# Nanobody mutations against a bacterial DUF2442 protein

The target is a DUF2442 domain-containing protein from bacteria.

Target sequence: MEKLGPRVCVRIVSPSSGFKVKVEFDNGSKKEIDLEPYLHGPVFEPIRDNPALFRAMKIEGGTIAWPNGADIDPDVLYYGLKPARMEHSESARL

Starting nanobody sequence, numbered sequentially along the chain: EVQLVESGGGLVQPGGSLTLSCAASGFTISDYFMAWYRQAPGKKRELVAGIGDDENINYADSVKGRFTISRDNAKNSVYLQMNSLRAEDTAVYYCAAYYLGEEIRPNNHYWGQGTLVTVSS

Predicted starting complex, target first:
């Protein structure tokens, strides 16, 4: 099975348009990523439904984190992995 | 110098009310998501209420219907009206501010020093 490369941390995050963010990782890589696929499940519903809450993002322990305690693993974003909840997603049935 | 200064904490009986205030200085709150957190002894800090620059509001389930957050950008202040207080509301309450803009800043969030609320007979 193919394995992921080295682990990464977020060094800089900034909201952009919609659910997009500009991210710089600690290895110098820069990406603009649409977070919409990752903003599902109970802890993310308020973030998804409230634009100001979404924009209130910060870096905590190398992750992207929000005021209500939600966070996203930077390796998921860097390597383009599917969200952990995708296999349970209601959208997968539609 | 950036400061968030909480006030209004104190001792109150169960079923009572308190109003907490948070005064900001060194920045204007208009571009910030403003929030109240609390931390009880032995527990992790939790979001109690938050209010965006668009005045959309989020409450923890445990305080819905009892607490009301508001902001007054002209006074550079945020408030938490706490009604029907219970023993489990006993905690240090912290004001926090999260920058909402796209500009990269060295510090994009701030915390106050906290104010103690004790709900006890």
């Amino acid at each position: 099975m193919e394995k992921l490369g080295p682990r990464v941390c977020v060094r800089i995050v900034s909201p952009s348009s919609g659910f997009k963010v500009k991210v710089e990782f600690d290895n110098g890589s820069k990406k603009e990523i649409d977070l919409e696929p990752y903003l599902h499940g109970p802890v993310f519903e308020p973030i998804r439904d409230n634009p100001a809450l979404f924009r209130a993002m910060k870096i905590e322990g190398g992750t992207i984190a929000w005021p209500n305690g939600a966070d996203i693993d930077p390796d998921v974003l860097y390597y383009g992995l599917k969200p952990a909840r995708m296999e349970h997603s209601e959208s997968a049935r539609l | 110098e950036v400061q968030l200064v909480e006030s209004g904490g104190g001792l109150v009986q169960p079923g009572g009310s308190l109003t907490l205030s948070c005064a900001a200085s060194g920045f204007t709150i208009s571009d910030y998501f403003m929030a109240w957190y609390r931390q009880a002894p032995g527990k992790k800090r939790e979001l109690v209420a938050g209010i965006g620059d668009d005045e959309n509001i989020n409450y923890a389930d445990s305080v819905k219907g009892r607490f009301t957050i508001s902001r007054d950008n002209a006074k550079n202040s945020v408030y938490l009206q706490m009604n029907s207080l219970r023993a489990e509301d006993t905690a240090v309450y912290y004001c926090a501010a999260y920058y909402l803009g796209e500009e990269i800043r060295p510090n994009n969030h701030y915390w106050g020093q906290g104010t103690l609320v004790t709900v006890s007979s």

All structures and effects on binding here are computed rather than measured, and each verdict reflects how a predictive model judges the interface.

Trial 1. With the starting nanobody as the template, what does Gly101Leu in CDR3 do? Prediction: It is expected to reduce affinity greatly. The binder's Gly101 only grazes target Pro15, yet with leucine there the nanobody cannot be placed reliably. So faint a contact does not explain the loss; the loop may need glycine's small size or backbone freedom.

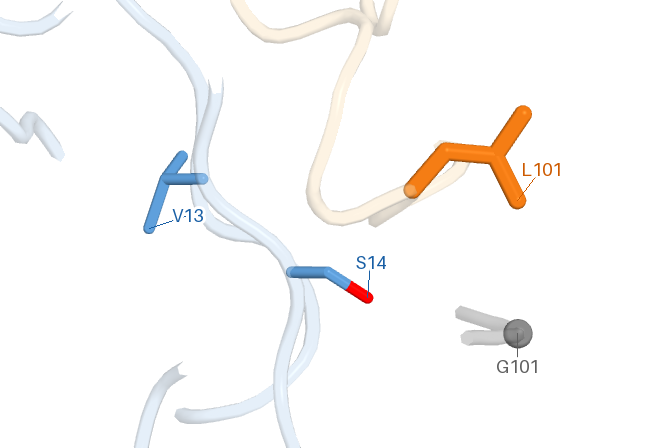
Gly101Leu overlaid on the template's pose, with the old side chain gray, the new one orange and target Val13 and Ser14 blue. Here and below, any dashes link polar atoms that lie close in one sampled model; a bond that most other predictions lack is treated as absent in the text.

Trial 2. What happens when Phe33Trp enlarges an aromatic side chain in CDR1? Prediction: Affinity is expected to fall sharply. The binder's Phe33 rests against a nonpolar patch formed by the target's helical Ala52, Leu53 and Ala56 and its loop residue Pro67. Tryptophan yields no dependable model of the complex, perhaps because its larger ring system does not fit this patch.

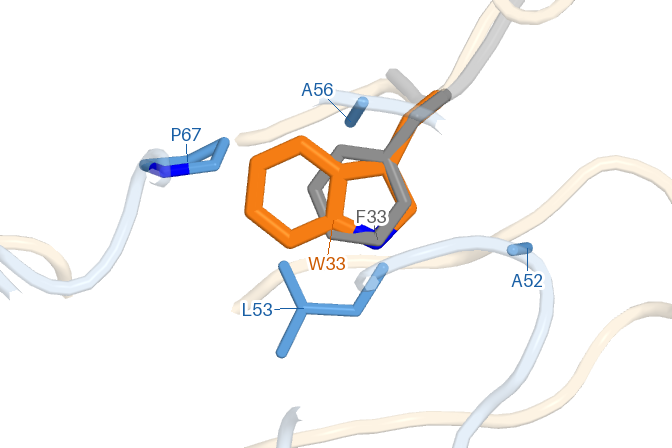
Phe33Trp with target Ala52, Leu53, Ala56 and Pro67.

Trial 3. How do Leu100Tyr and Gly101Tyr fare together in CDR3? Prediction: The pair is expected to reduce affinity greatly. In the template, Leu100 lies against target Arg55 and Ala56, while Gly101 brushes target Pro15. With both tyrosines, the binding position becomes uncertain. Adjacent bulky rings may crowd the loop, but this trial cannot separate the mutations.

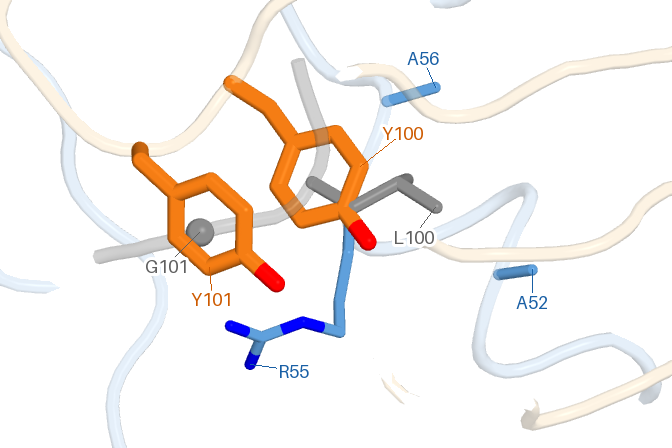
Leu100Tyr and Gly101Tyr with target Ala52, Arg55 and Ala56.

Trial 4. What if Phe33Met replaces the CDR1 ring with a flexible nonpolar chain? Prediction: This is expected to reduce affinity. Methionine keeps phenylalanine's contacts with target Leu53, Ala56 and Pro67 but loses the one with Ala52. Its hydrophobic chain seems sufficient to hold the arrangement, though it covers the patch less fully than the flat ring.

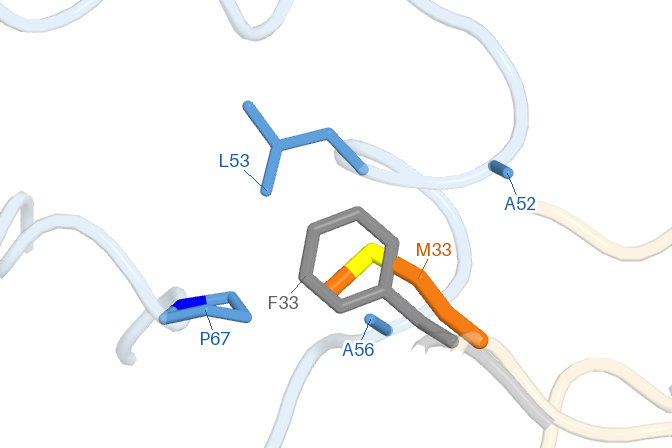
Phe33Met with target Ala52, Leu53, Ala56 and Pro67.

Trial 5. What is the effect of Glu102Ile in CDR3? Prediction: Lower affinity is expected. The backbone of binder Glu102 forms a hydrogen bond with Ser14 on a target strand, whereas isoleucine only skims target Ser14 and Pro15. Since the lost bond comes from the main chain, the branched side chain may act by shifting the loop.

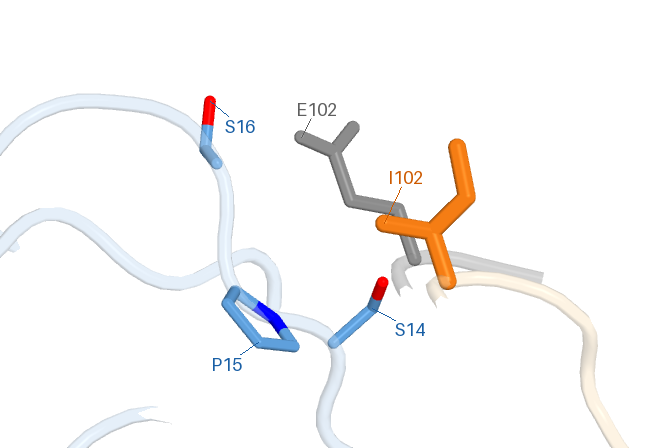
Glu102Ile with target Ser14, Pro15 and Ser16.

Trial 6. How does the nanobody respond to Tyr98Asn in CDR3? Prediction: The mutation is expected to reduce affinity severely. The binder's Tyr98 sits against target Ala56, Lys58 and Pro67, adjoining the patch covered by binder Phe33. With asparagine, no trustworthy arrangement emerges. A short polar amide probably cannot span the surface that the ring covers.

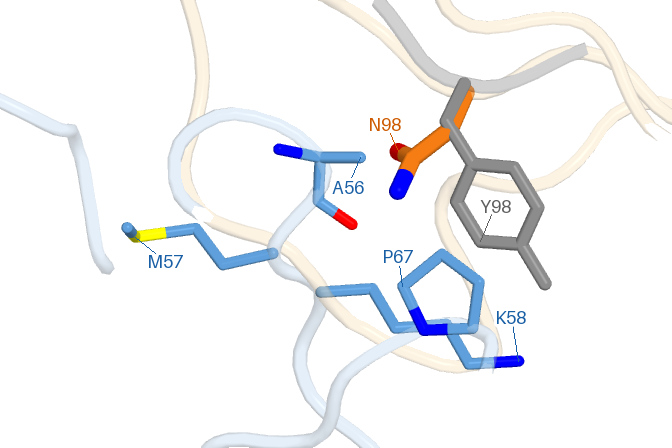
Tyr98Asn overlaid on the template's pose, with target Ala56, Met57, Lys58 and Pro67.

Trial 7. What does Phe33Asn do in CDR1? Prediction: A large reduction in affinity is expected. Phenylalanine's fit against target Ala52, Leu53, Ala56 and Pro67 gives way to an ill-defined complex. Asparagine fares worse than methionine, which suggests that this patch needs a nonpolar partner of adequate size.

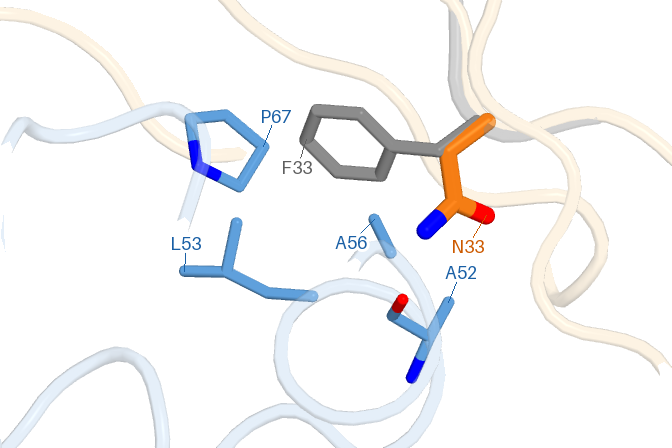
Phe33Asn overlaid on the template's pose, with target Ala52, Leu53, Ala56 and Pro67.

Trial 8. What about the CDR3 mutation Gly101Tyr on its own? Prediction: It is expected to reduce affinity. Glycine's light touch on target Pro15 becomes an equally light one on target Arg55. Binder Ile104 gains contact with target Pro15 and Ile59, but the hydrogen bonds from binder Glu102 to target Ser14 and from binder Asn108 to target Met57 disappear. Binder Arg105 also approaches the target's similarly charged Arg11. The loss is milder than in trial 3, suggesting that Leu100Tyr adds a cost there.

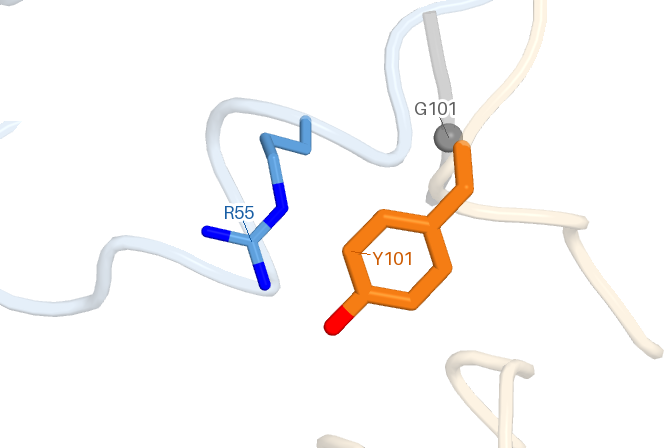
Gly101Tyr with target Arg55.

Trial 9. What follows from Gly52Tyr in CDR2? Prediction: Affinity is expected to drop steeply. The binder's Gly52 just reaches the target's helical Ala52, and the tyrosine variant cannot be positioned with confidence. A faint contact need not mean spare room: glycine may be what lets the helix come this close.

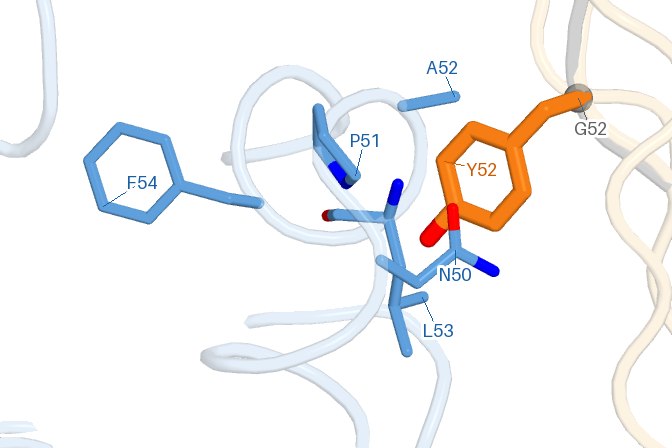
Gly52Tyr overlaid on the template's pose, with target Asn50, Pro51, Ala52, Leu53 and Phe54.

Trial 10. What is the effect of Asn56Arg in CDR2? Prediction: It is expected to enhance affinity. Asparagine merely brushes target Asn50, while arginine lies against it and donates a hydrogen bond to the backbone of target Asp49. The longer reach plausibly explains the gain. Meanwhile, target Arg55 switches its salt bridge from binder Asp53 to binder Glu102. This variant becomes the template.

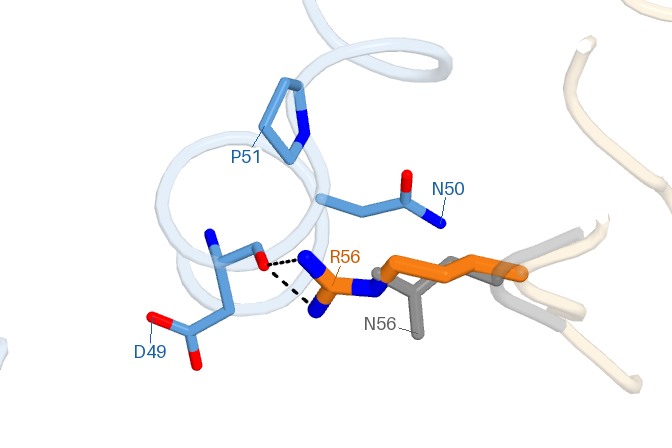
Asn56Arg with target Asp49, Asn50 and Pro51.

Trial 11. How does Tyr98Thr in CDR3 fare on this template? Prediction: It is expected to reduce affinity greatly. Here binder Tyr98 contacts target Ala56, Lys58 and Pro67 and also forms a hydrogen bond with that lysine. Threonine leaves the binding position unresolved. As with asparagine, the likely problem is the loss of the broad ring.

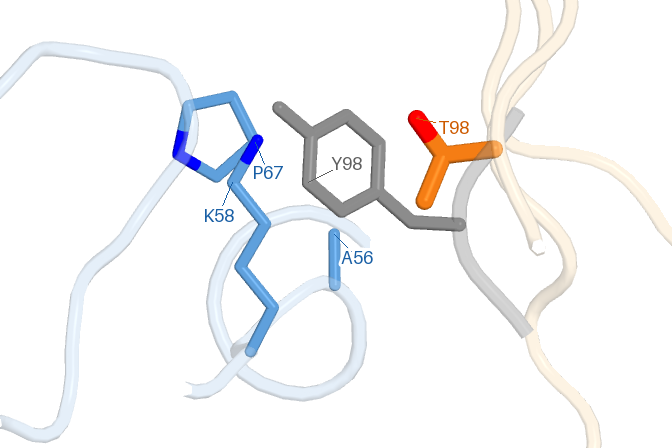
Tyr98Thr with target Ala56, Lys58 and Pro67.

Trial 12. What if Arg56Gln puts a neutral amide in CDR2? Prediction: Reduced affinity is expected. Glutamine only grazes target Asp49, Asn50 and Pro51, giving up arginine's hydrogen bond and close packing. Target Arg55 returns from binder Glu102 to binder Asp53. Glutamine can donate hydrogen bonds too, but like asparagine it appears too short here.

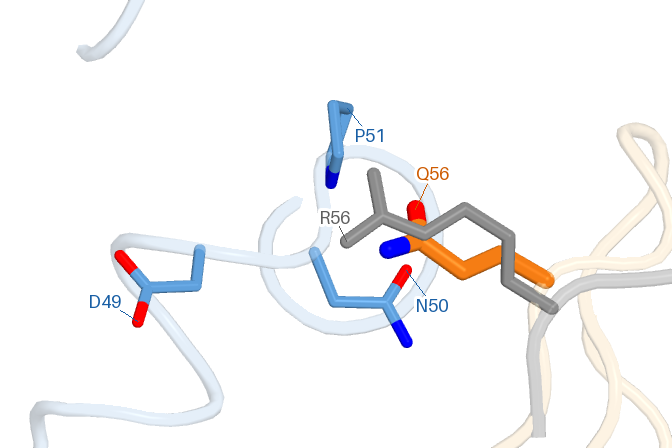
Arg56Gln with target Asp49, Asn50 and Pro51.

Trial 13. What does Leu100Asp do in CDR3? Prediction: The mutation is expected to reduce affinity sharply. In this template, Leu100 nestles against target Ala52, Arg55 and Ala56, and its backbone forms a hydrogen bond with that arginine. Although aspartate could in principle pair with arginine, no reliable complex results. Burying a charge beside the alanines while removing leucine's packing is probably too costly.

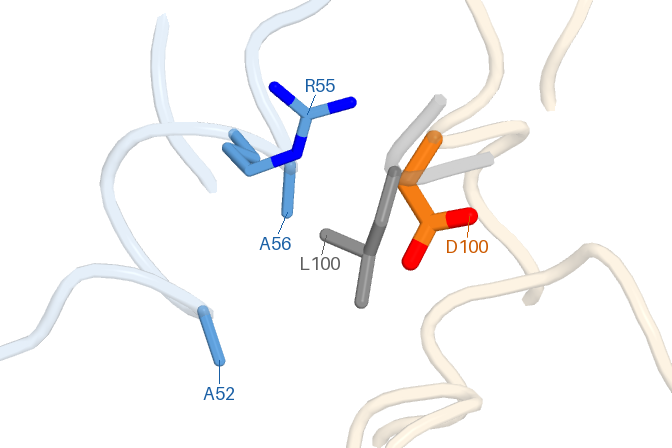
Leu100Asp with target Ala52, Arg55 and Ala56.

Trial 14. What happens with Asn58Leu in CDR2 and Tyr98Phe in CDR3 together? Prediction: The pair is expected to enhance affinity. Binder Phe98 retains the ring's contacts with target Ala56, Lys58 and Pro67, without the hydrogen bond to the lysine. Binder Leu58, like the asparagine before it, only skims target Pro46 and Leu53. Binder Leu47 loses contact with target Pro67, as does binder Glu102 with target Ser16. These contacts do not explain the gain. A less polar face may help, but neither mutation can be credited alone. Both enter the template.

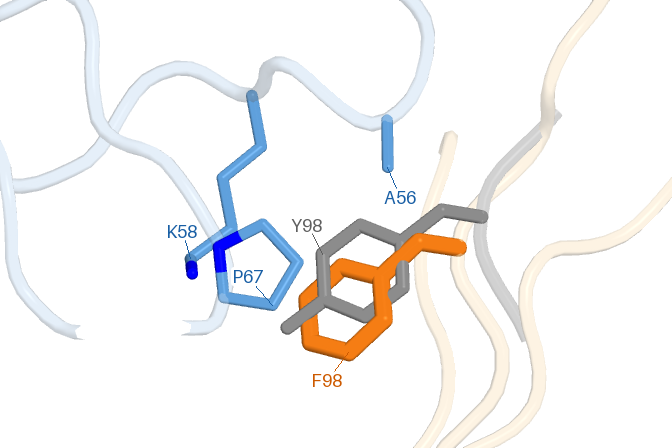
Tyr98Phe with target Ala56, Lys58 and Pro67.

Trial 15. What comes of Phe33Ala in CDR1? Prediction: Much lower affinity is expected. The template's phenylalanine still covers target Ala52, Leu53, Ala56 and Pro67, and with alanine the nanobody finds no convincing placement. Nonpolar character alone seems insufficient, since a methyl group would leave most of the patch uncovered.

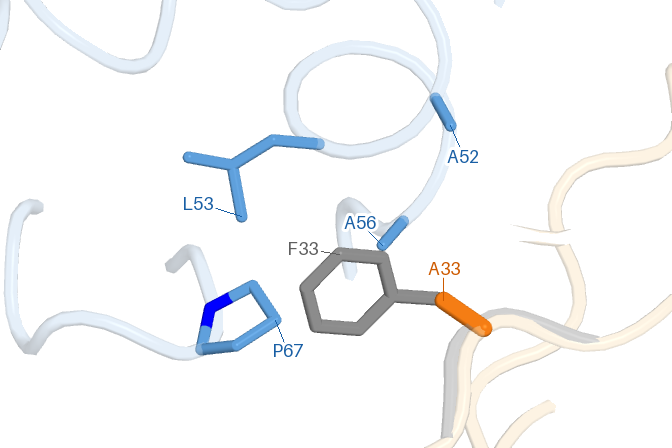
Phe33Ala overlaid on the template's pose, with target Ala52, Leu53, Ala56 and Pro67.

Trial 16. How does Arg56Phe in CDR2 fare? Prediction: It is expected to reduce affinity greatly. Phenylalanine keeps contact with target Asn50 and adds target Leu53, and binder Leu47 regains target Pro67. The ring cannot, however, replace arginine's hydrogen bond to the backbone of target Asp49. Together with the amide variants, this suggests that the site needs both length and a hydrogen bond donor.

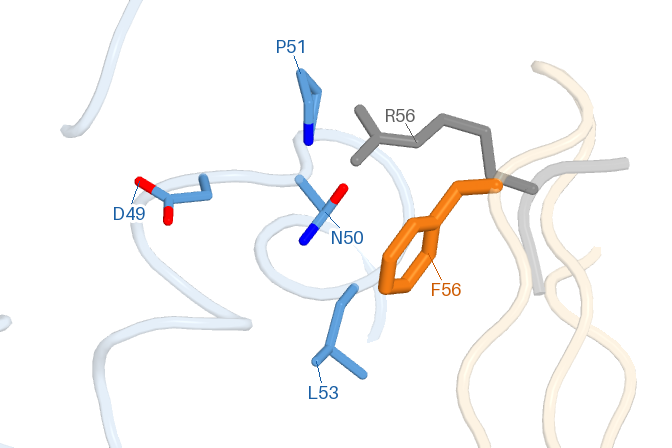
Arg56Phe with target Asp49, Asn50, Pro51 and Leu53.

Trial 17. What is the effect of Gly101Asn in CDR3? Prediction: Affinity is expected to decline. Glycine's faint contact with target Pro15 goes, and asparagine finds no consistent partner. Binder Glu103 replaces binder Ile104 against target Ile12, while Ile104 forms a main-chain hydrogen bond with target Val13. Binder Arg56 gains target Pro51, and binder Leu100 loses target Ala52. These mixed shifts offer no clear cause, but the results with leucine, tyrosine and asparagine all fit a loop shape that prefers glycine.

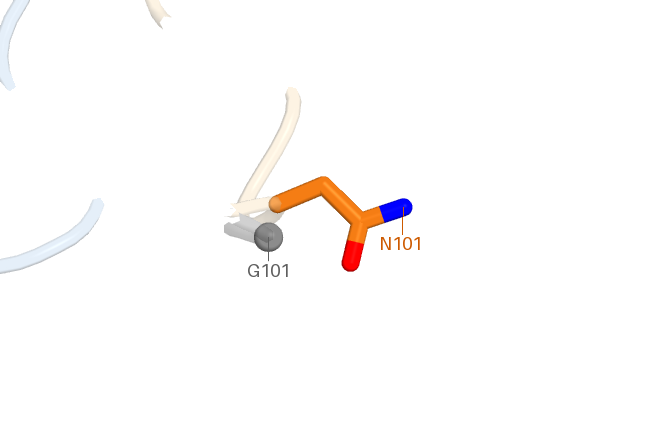
Gly101Asn, with no target residue near enough to be drawn.

Trial 18. What does Leu100Asp do now that the template carries Leu58 and Phe98? Prediction: Again it is expected to reduce affinity greatly. Binder Leu100 lies against target Ala52, Arg55 and Ala56, and aspartate once more leaves the complex poorly defined. The same result on both templates supports a need for nonpolar packing at this CDR3 position.

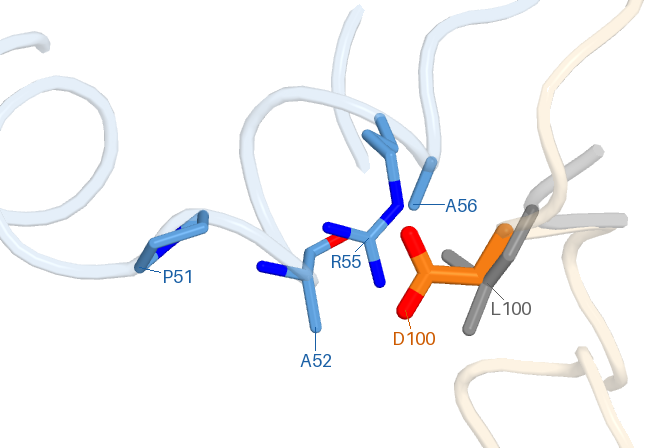
Leu100Asp overlaid on the template's pose, with target Pro51, Ala52, Arg55 and Ala56.

Trial 19. What follows from His109Asp in CDR3? Prediction: The mutation is expected to enhance affinity. Histidine simply rests against Lys58 on a target strand, whereas aspartate forms a salt bridge with it, the likely source of the gain. Binder Leu58 also settles against target Leu53, binder Glu103 takes over target Ile12 from binder Ile104, and the backbone of Ile104 bonds to that of target Val13. Binder Leu100 loses target Ala52, and binder Asn108 loses its hydrogen bond to target Met57. Several of these shifts also occur in trial 17, which makes them a less likely explanation. The mutation is kept.

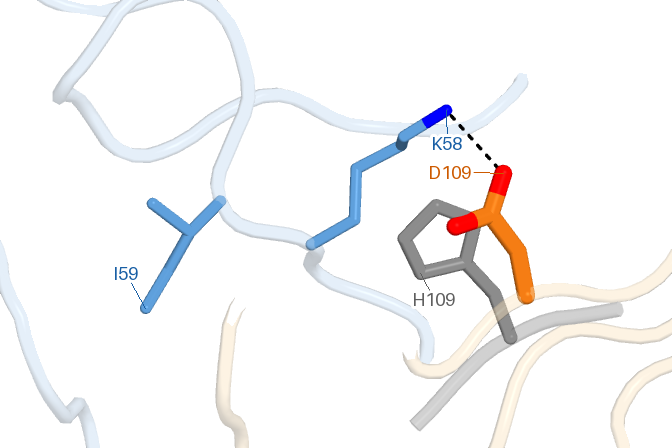
His109Asp with target Lys58 and Ile59.

Which design is best overall? It carries Asn56Arg, Asn58Leu, Tyr98Phe and His109Asp. Its interface is modelled with confidence, and its predicted affinity is much higher than that of the starting nanobody.

Final sequence: EVQLVESGGGLVQPGGSLTLSCAASGFTISDYFMAWYRQAPGKKRELVAGIGDDERILYADSVKGRFTISRDNAKNSVYLQMNSLRAEDTAVYYCAAFYLGEEIRPNNDYWGQGTLVTVSS

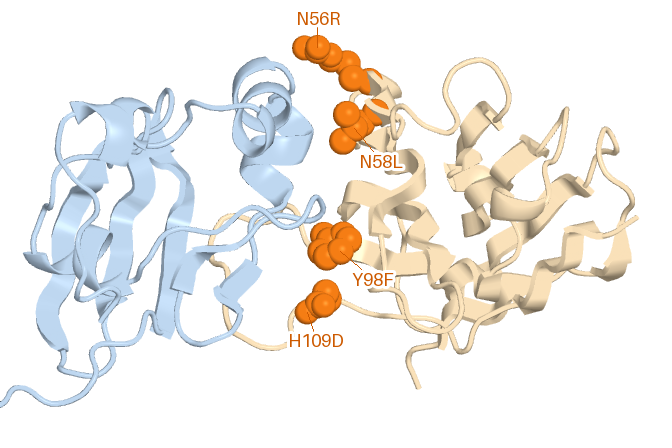
The final complex, with the target pale blue, the binder pale orange and the side chains that differ from the start as orange spheres.

What does this target want from a binder? The predictions favor a closely fitted nonpolar core over target Ala52, Leu53, Ala56 and Pro67. On the binder, this means phenylalanine at 33, an aromatic ring at 98 and leucine at 100. The hydroxyl at 98 appears dispensable, at least alongside binder Leu58. Framework residues Tyr37 and Leu47, neither of them varied, meet target Pro67 and Asn68 respectively.

Around that core, the predictions favor well-placed polar partners: arginine at binder position 56 to reach the backbone of target Asp49, and aspartate at binder position 109 to pair with target Lys58. In the final model, binder Asp53 also pairs with target Arg55, and the CDR3 backbone bonds to target Val13 and Ser14. Keeping binder Gly101 and Glu102 appears to suit that loop.

The predictions disfavor enlarging or removing the ring at binder position 33, small polar residues at 98, aspartate at 100, an amide or phenylalanine at 56, and isoleucine at 102. They also argue against adding bulk at binder Gly52 or Gly101, however little those residues touch the target.